# Editing a nanobody against acylphosphatase

Target, acylphosphatase from the Bacteroidota/Chlorobiota group: MKKNNMMREWVTRHIIVRGRVQGVGFRVFVRDVAVAFDIRGWVKNNPDGSLELVAHGIKENFQSFVEQIEIGPPSSRVDQVEVQTSEIDTSDSMFRIIA

Starting nanobody, numbered sequentially along its chain: QVQLVESGGGVVQTGDSLMLSCTVSGHISSTAIMGWFRQTPRKQREFVAAINNKGNLLIYGNSVKGRFTVSRDNAKNMVYLRMNSLKPEDTAVYFCAVAQGGLVLPFELEDYDYWGQGTQVTVSS

Here is the predicted structure of the unmutated complex.
Amino acid sequence: MKKNNMMREWVTRHIIVRGRVQGVGFRVFVRDVAVAFDIRGWVKNNPDGSLELVAHGIKENFQSFVEQIEIGPPSSRVDQVEVQTSEIDTSDSMFRIIA
Amino acid sequence: QVQLVESGGGVVQTGDSLMLSCTVSGHISSTAIMGWFRQTPRKQREFVAAINNKGNLLIYGNSVKGRFTVSRDNAKNMVYLRMNSLKPEDTAVYFCAVAQGGLVLPFELEDYDYWGQGTQVTVSS
Repeated sequence: MKKNNMMREWVTRHIIVRGRVQGVGFRVFVRDVAVAFDIRGWVKNNPDGSLELVAHGIKENFQSFVEQIEIGPPSSRVDQVEVQTSEIDTSDSMFRIIA
Repeated sequence: QVQLVESGGGVVQTGDSLMLSCTVSGHISSTAIMGWFRQTPRKQREFVAAINNKGNLLIYGNSVKGRFTVSRDNAKNMVYLRMNSLKPEDTAVYFCAVAQGGLVLPFELEDYDYWGQGTQVTVSS
């Protein structure tokens, strides 16, 4: 018999954030927002000045998460957010700052 | 009422570049998302790329990773898809679409309220 109540969809996205996004508390901001929306993955500063994330979470929570990333912390200026669909990465159990 | 008209399709060779345009008329909400989709015979429309109203949130499907760029010119009410390094697998009818309710993260066909008529892109070997 076919199940009518599917597991909620988890999605994975690779995200690059450009602007004045380093040295402004952005990685801590991302981790705090990720915890609030049950997003797993990681964030790091890139040498080119961008912020890079891999994020896993329930599809509906992802919308709120990206909206917060577009805003950023008070001292930041977010000029561009690029989101790439990605394969599921199930190795992460929490959200980490790597870098 | 929103109207969308794609242009710029054609027949090109493997490795070529092509730019599609979508002319947008009518009322577009400030939270709208503009999307590009493509369809081959016997398959559902596949998400290609999307861009928000401000032009600062860019979203790409996995199959076009690194080859396609979405952009917009709000002064001209235009949305663009630049397609580089084209492959025969990119052969499809390309549609632009608008999701007036905004966001982003399910790229499902039913989230898009308005659709263009489509433009054919054919990539020869």

None of these binders was made or assayed; all structures and binding effects are predictions.

## 1. L58->I

What happens when the binder's CDR2 loop takes L58->I?

Result: Predicted affinity falls, and the starting design remains the baseline. Like leucine, isoleucine rests against target Q80 and forms backbone hydrogen bonds with target V81 and V83. Binder F107 even gains contact with target R13, so the contacts do not explain the loss.

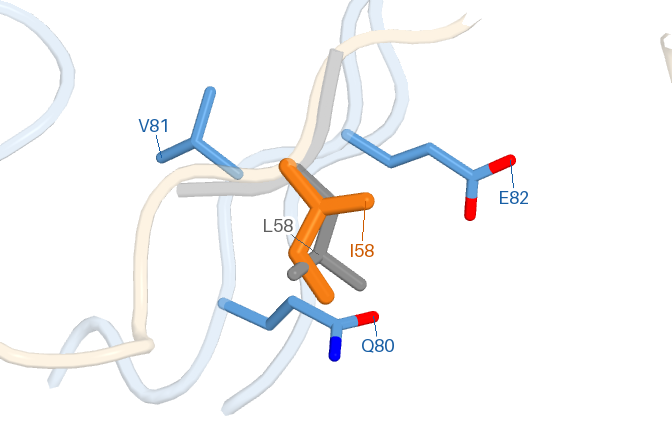
L58->I, with the old side chain gray, the new one orange, and target Q80, V81 and E82 blue. Here and below, any dashes link polar atoms that lie close in one sampled model; the discussion ignores those that don't recur across predictions.

## 2. L105->I

How does the same swap fare in CDR3, as L105->I?

Result: The modelled interface improves, and this mutant becomes the baseline. Isoleucine keeps leucine's contacts with F62 and Q63 on the target helix, reaches V66, and adds a backbone hydrogen bond to Q63. Binder V104 also bonds to Q63 through its backbone and meets V66, while binder F107 meets target R13. Branching near the backbone may help seat the loop against the helix.

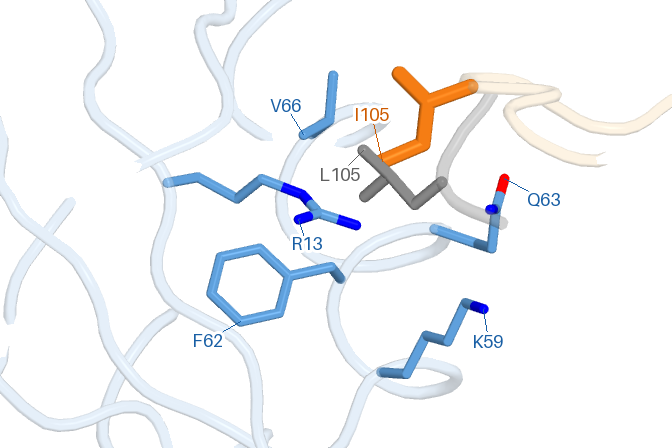
L105->I among target R13, K59, F62, Q63 and V66.

## 3. I59->N

What does I59->N do in CDR2?

Result: Predicted affinity falls sharply, so I59 stays. Isoleucine lies against V83 on the target strand, whereas asparagine hardly reaches it. A polar amide is probably a poor partner for this hydrophobic valine, and a new contact between binder V104 and target Q63 does not compensate.

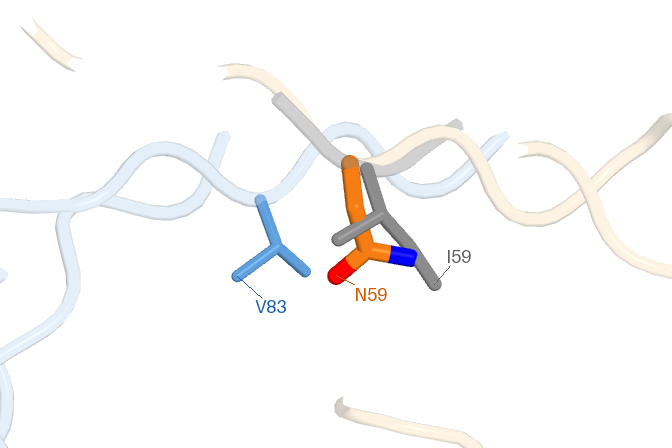
I59->N beside target V83.

## 4. E108->Y

What follows from E108->Y in CDR3?

Result: The calculation strongly disfavors it, and E108 is kept. Glutamate forms a salt bridge with target K59. Tyrosine touches K59 and hydrogen-bonds to target E9, but has no charge to pair with the lysine. Binder V104 and I105 also lose their backbone bonds to target Q63, suggesting that the salt bridge helps position the loop.

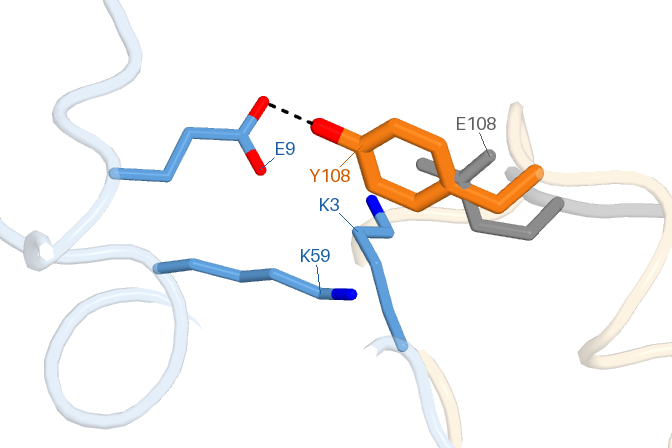
E108->Y with target K3, E9 and K59.

## 5. L103->I

How does the binder respond to L103->I in CDR3?

Result: The predicted effect is negative, and the baseline stands. Leucine sits against target Q63, which isoleucine only grazes. Moving the branch closer to the backbone may draw bulk away from the helix.

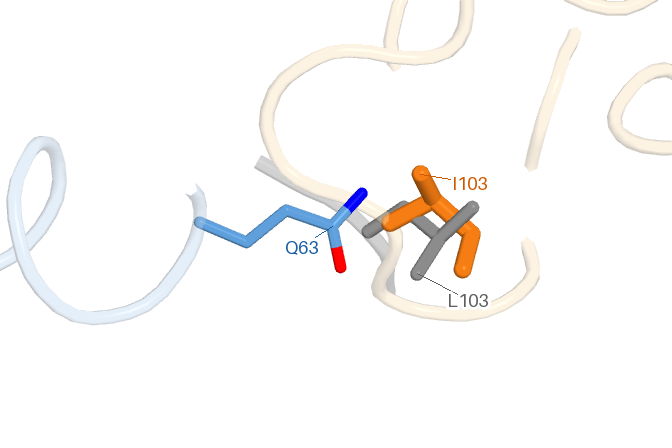
L103->I next to target Q63.

## 6. F107->L

What is the effect of F107->L in CDR3?

Result: Predicted affinity rises, and L107 joins I105 in the baseline. Phenylalanine contacts target R13 and T85, while leucine keeps only T85. Elsewhere, binder Y60 gains another backbone hydrogen bond to T85, and binder V104 settles against target Q63. The smaller side chain may let these neighboring parts fit more closely.

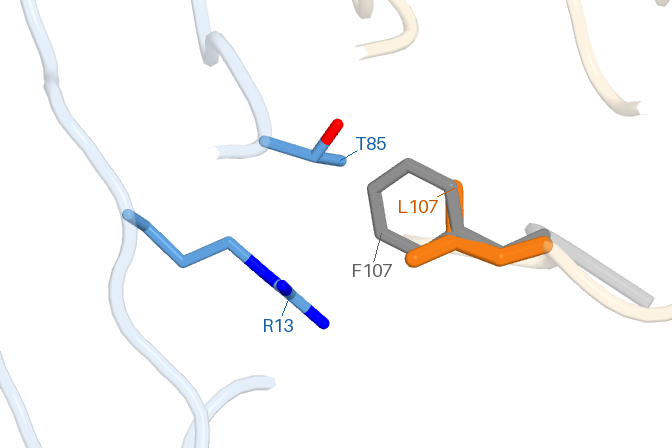
F107->L alongside target R13 and T85.

## 7. L57->I

Does L57->I in CDR2 make a difference?

Result: Predicted affinity is about the same, so L57 stays. The side chain trades contact with target V81 for target E70, which also gains a salt bridge from binder K54 and a hydrogen bond from binder N56. These polar gains may simply offset the lost hydrophobic contact.

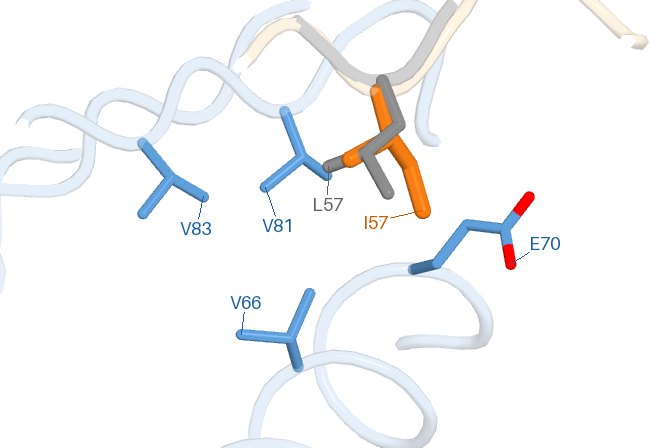
L57->I near target V66, E70, V81 and V83.

## 8. N56->Y

What comes of N56->Y in CDR2?

Result: The predicted effect is neutral, and the edit is not retained. Tyrosine preserves the backbone hydrogen bond with target V81 and leans on target E70, while binder V104 loses its packing against target Q63. The V81 bond uses only main-chain atoms, which may explain the tolerance.

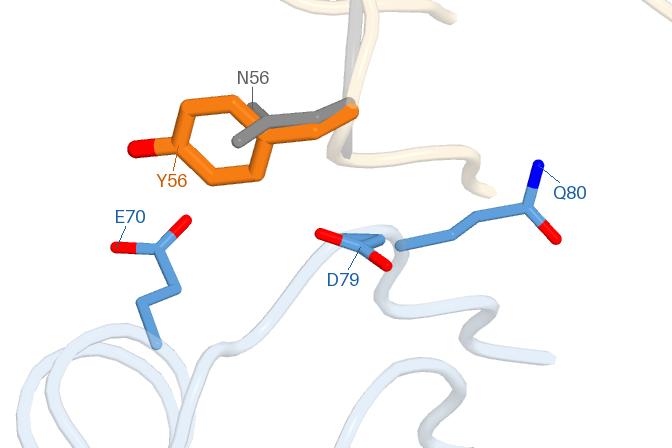
N56->Y with target E70, D79 and Q80.

## 9. L107->V

How does the CDR3 edit L107->V compare with the baseline?

Result: The calculation rates them about equally, and L107 remains. Valine gives up leucine's contact with target T85 for a faint touch on T85 and R13, and binder E108 comes near the like-charged target E9. Close packing against T85 appears dispensable here.

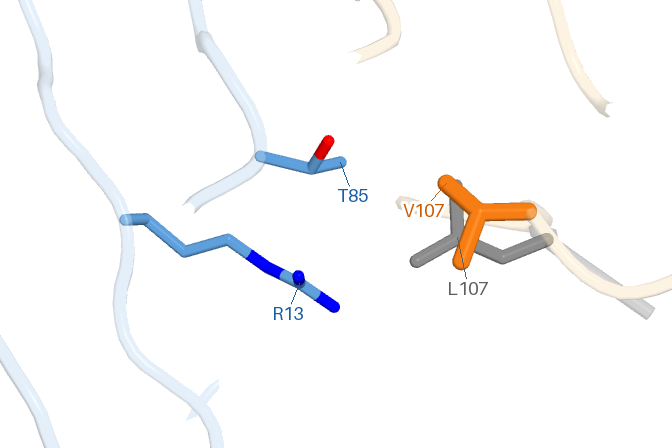
L107->V beside target R13 and T85.

## 10. L107->G

What happens when L107->G removes this binder side chain?

Result: The modelled interface deteriorates greatly, so leucine is kept. Glycine has no lasting contact with the target. Binder V104 and I105 lose their backbone bonds to target Q63, V104 leaves target E67, and binder E108 nears target E9. Since valine is tolerated with little contact, glycine's flexibility is a likelier cause than the missing T85 contact.

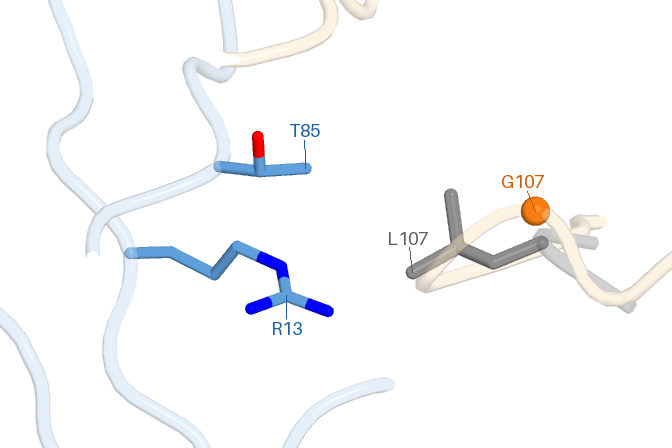
L107->G with target R13 and T85.

## 11. N56->M

How does N56->M fare in CDR2?

Result: Predicted affinity holds roughly steady, and the baseline is unchanged. Methionine retains the backbone bond with target V81 and reaches target E70. Binder N52 gains a hydrogen bond to E70 and binder L57 meets target V66, but binder L103 parts from target Q63. The gains and the loss may cancel.

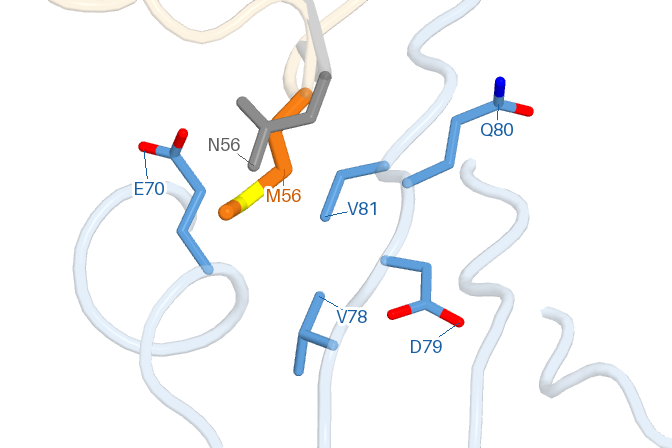
N56->M among target E70, V78, D79, Q80 and V81.

## 12. L58->Y

What does an aromatic ring do in CDR2 with L58->Y?

Result: This mutant is disfavored by the calculation and set aside. Tyrosine keeps the contact with target Q80 and the backbone bonds with target V81 and V83, and also touches target E82. Nothing in these contacts accounts for the decline.

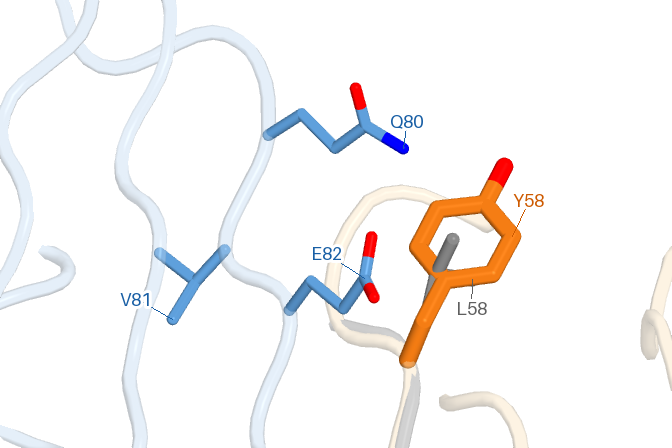
L58->Y alongside target Q80, V81 and E82.

## 13. N56->H

Where does N56->H in CDR2 leave the binder?

Result: The modelled interface is about as good as before, and N56 stays. Histidine maintains the backbone bond with target V81 and adds contact with target D79, while binder N52 hydrogen-bonds to target E70. The backbone again seems to matter more than the side chain.

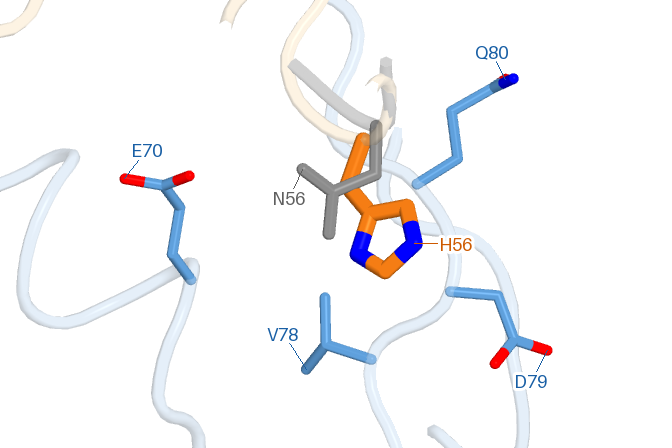
N56->H near target E70, V78, D79 and Q80.

## 14. I105->F

What is the outcome of I105->F in CDR3?

Result: Predicted affinity falls, so I105 is retained. Phenylalanine touches target Q63 and V83 as well as F62 and V66. However, binder residues 104 and 105 lose their backbone bonds to Q63, and binder L103 loses its contact there. The bulkier ring may push the loop out of hydrogen-bonding position.

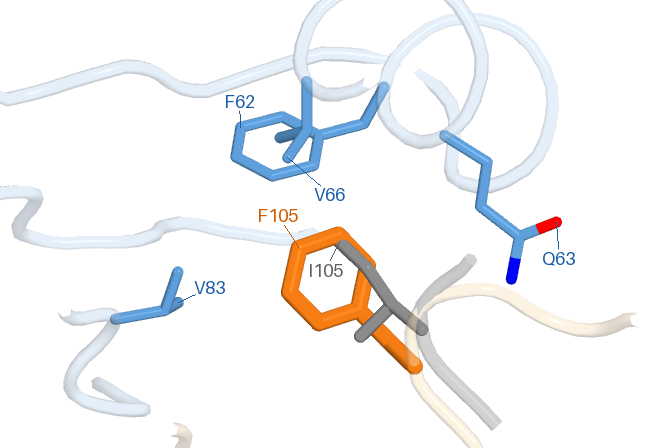
I105->F among target F62, Q63, V66 and V83.

## 15. L107->D

What happens when L107->D adds a negative charge to CDR3?

Result: There is little predicted change, and the baseline keeps leucine. Aspartate exchanges contact with target T85 for salt bridges with target R13 and K59. Meanwhile, binder Y60 and N62 each lose a backbone hydrogen bond to T85, binder I105 meets R13, and binder E108 approaches target E9. The lost bonds and possible repulsion may balance the new charge pairs.

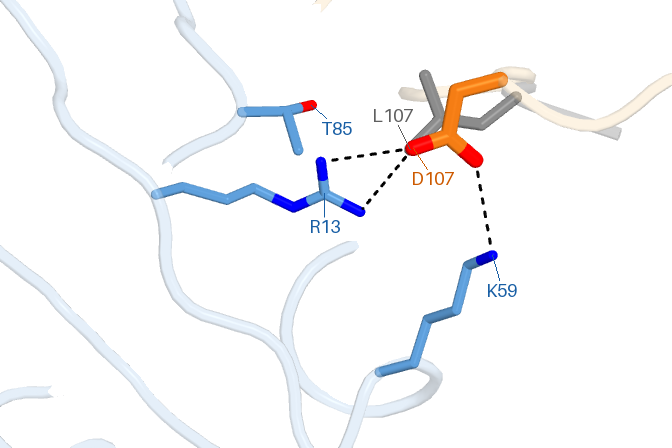
L107->D with target R13, K59 and T85.

## 16. L58->Q

How does the polar edit L58->Q play out in CDR2?

Result: The predicted effect is negative, and L58 stays. Glutamine adds a hydrogen bond to target Q80, keeping leucine's packing there and the backbone bonds with target V81 and V83. The contacts leave the loss unexplained, though leucine's shape may suit this spot better than isoleucine, tyrosine or glutamine.

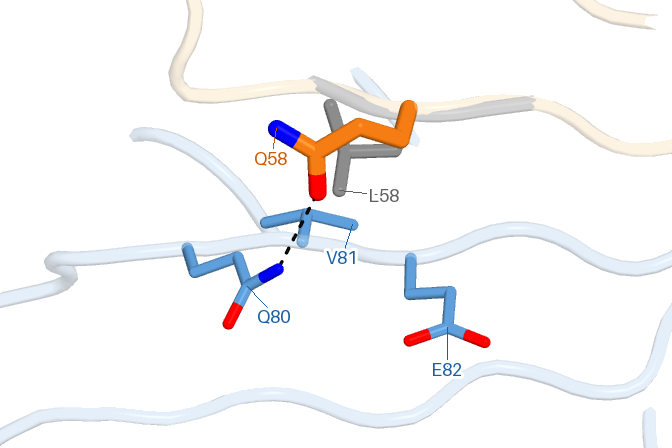
L58->Q beside target Q80, V81 and E82.

## 17. L107->T

What does L107->T do in CDR3?

Result: The calculation shows no clear preference, so the baseline stands. Where leucine rests on target T85, threonine only brushes target R13, K59 and T85. Binder E108 presses against K59 but also nears target E9. As with valine, a small side chain seems enough to support the loop.

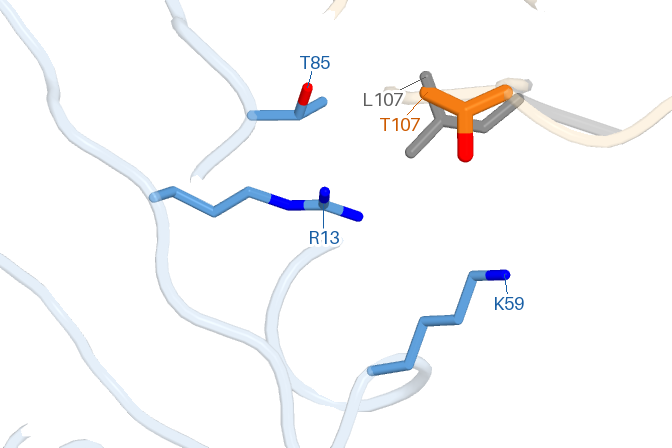
L107->T near target R13, K59 and T85.

## What the target wants from a binder

The best design carries L105->I and F107->L, and its predicted affinity is far above that of the starting nanobody. Its interface is modelled with confidence.

Final sequence: QVQLVESGGGVVQTGDSLMLSCTVSGHISSTAIMGWFRQTPRKQREFVAAINNKGNLLIYGNSVKGRFTVSRDNAKNMVYLRMNSLKPEDTAVYFCAVAQGGLVIPLELEDYDYWGQGTQVTVSS

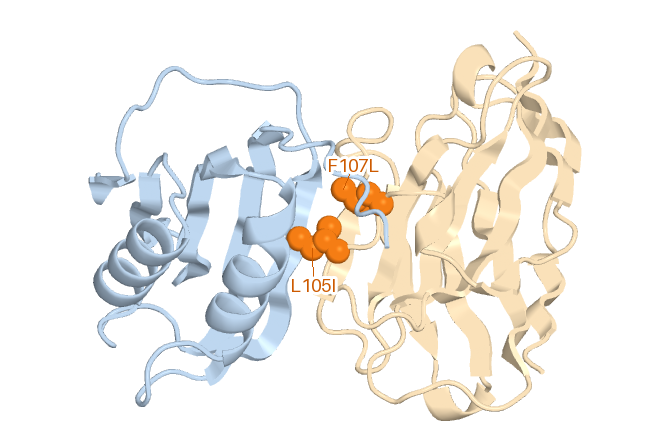
The final complex, with the target pale blue, the binder pale orange and the changed side chains, I105 and L107, as orange spheres.

Along the target strand, the predictions favor backbone pairing of binder N56, L58 and Y60 with target V81, V83 and T85. They prefer leucine at binder position 58 and a hydrophobic isoleucine at 59, facing V83. Position 56 accepts varied side chains without gain, and 57 takes leucine or isoleucine.

At the target helix, they favor a CDR3 whose residues 104 and 105 hydrogen-bond through their backbones to target Q63. The preferred binder side chains are leucine at 103, isoleucine at 105 against target F62 and V66, and glutamate at 108 paired with target K59. At binder position 107, leucine outperforms phenylalanine, and valine, threonine and aspartate do about as well as leucine.

The calculations argue most strongly against binder asparagine at 59, glycine at 107 and tyrosine at 108. They also disfavor tyrosine at 58 and phenylalanine at 105, even though both rings touch more of the target.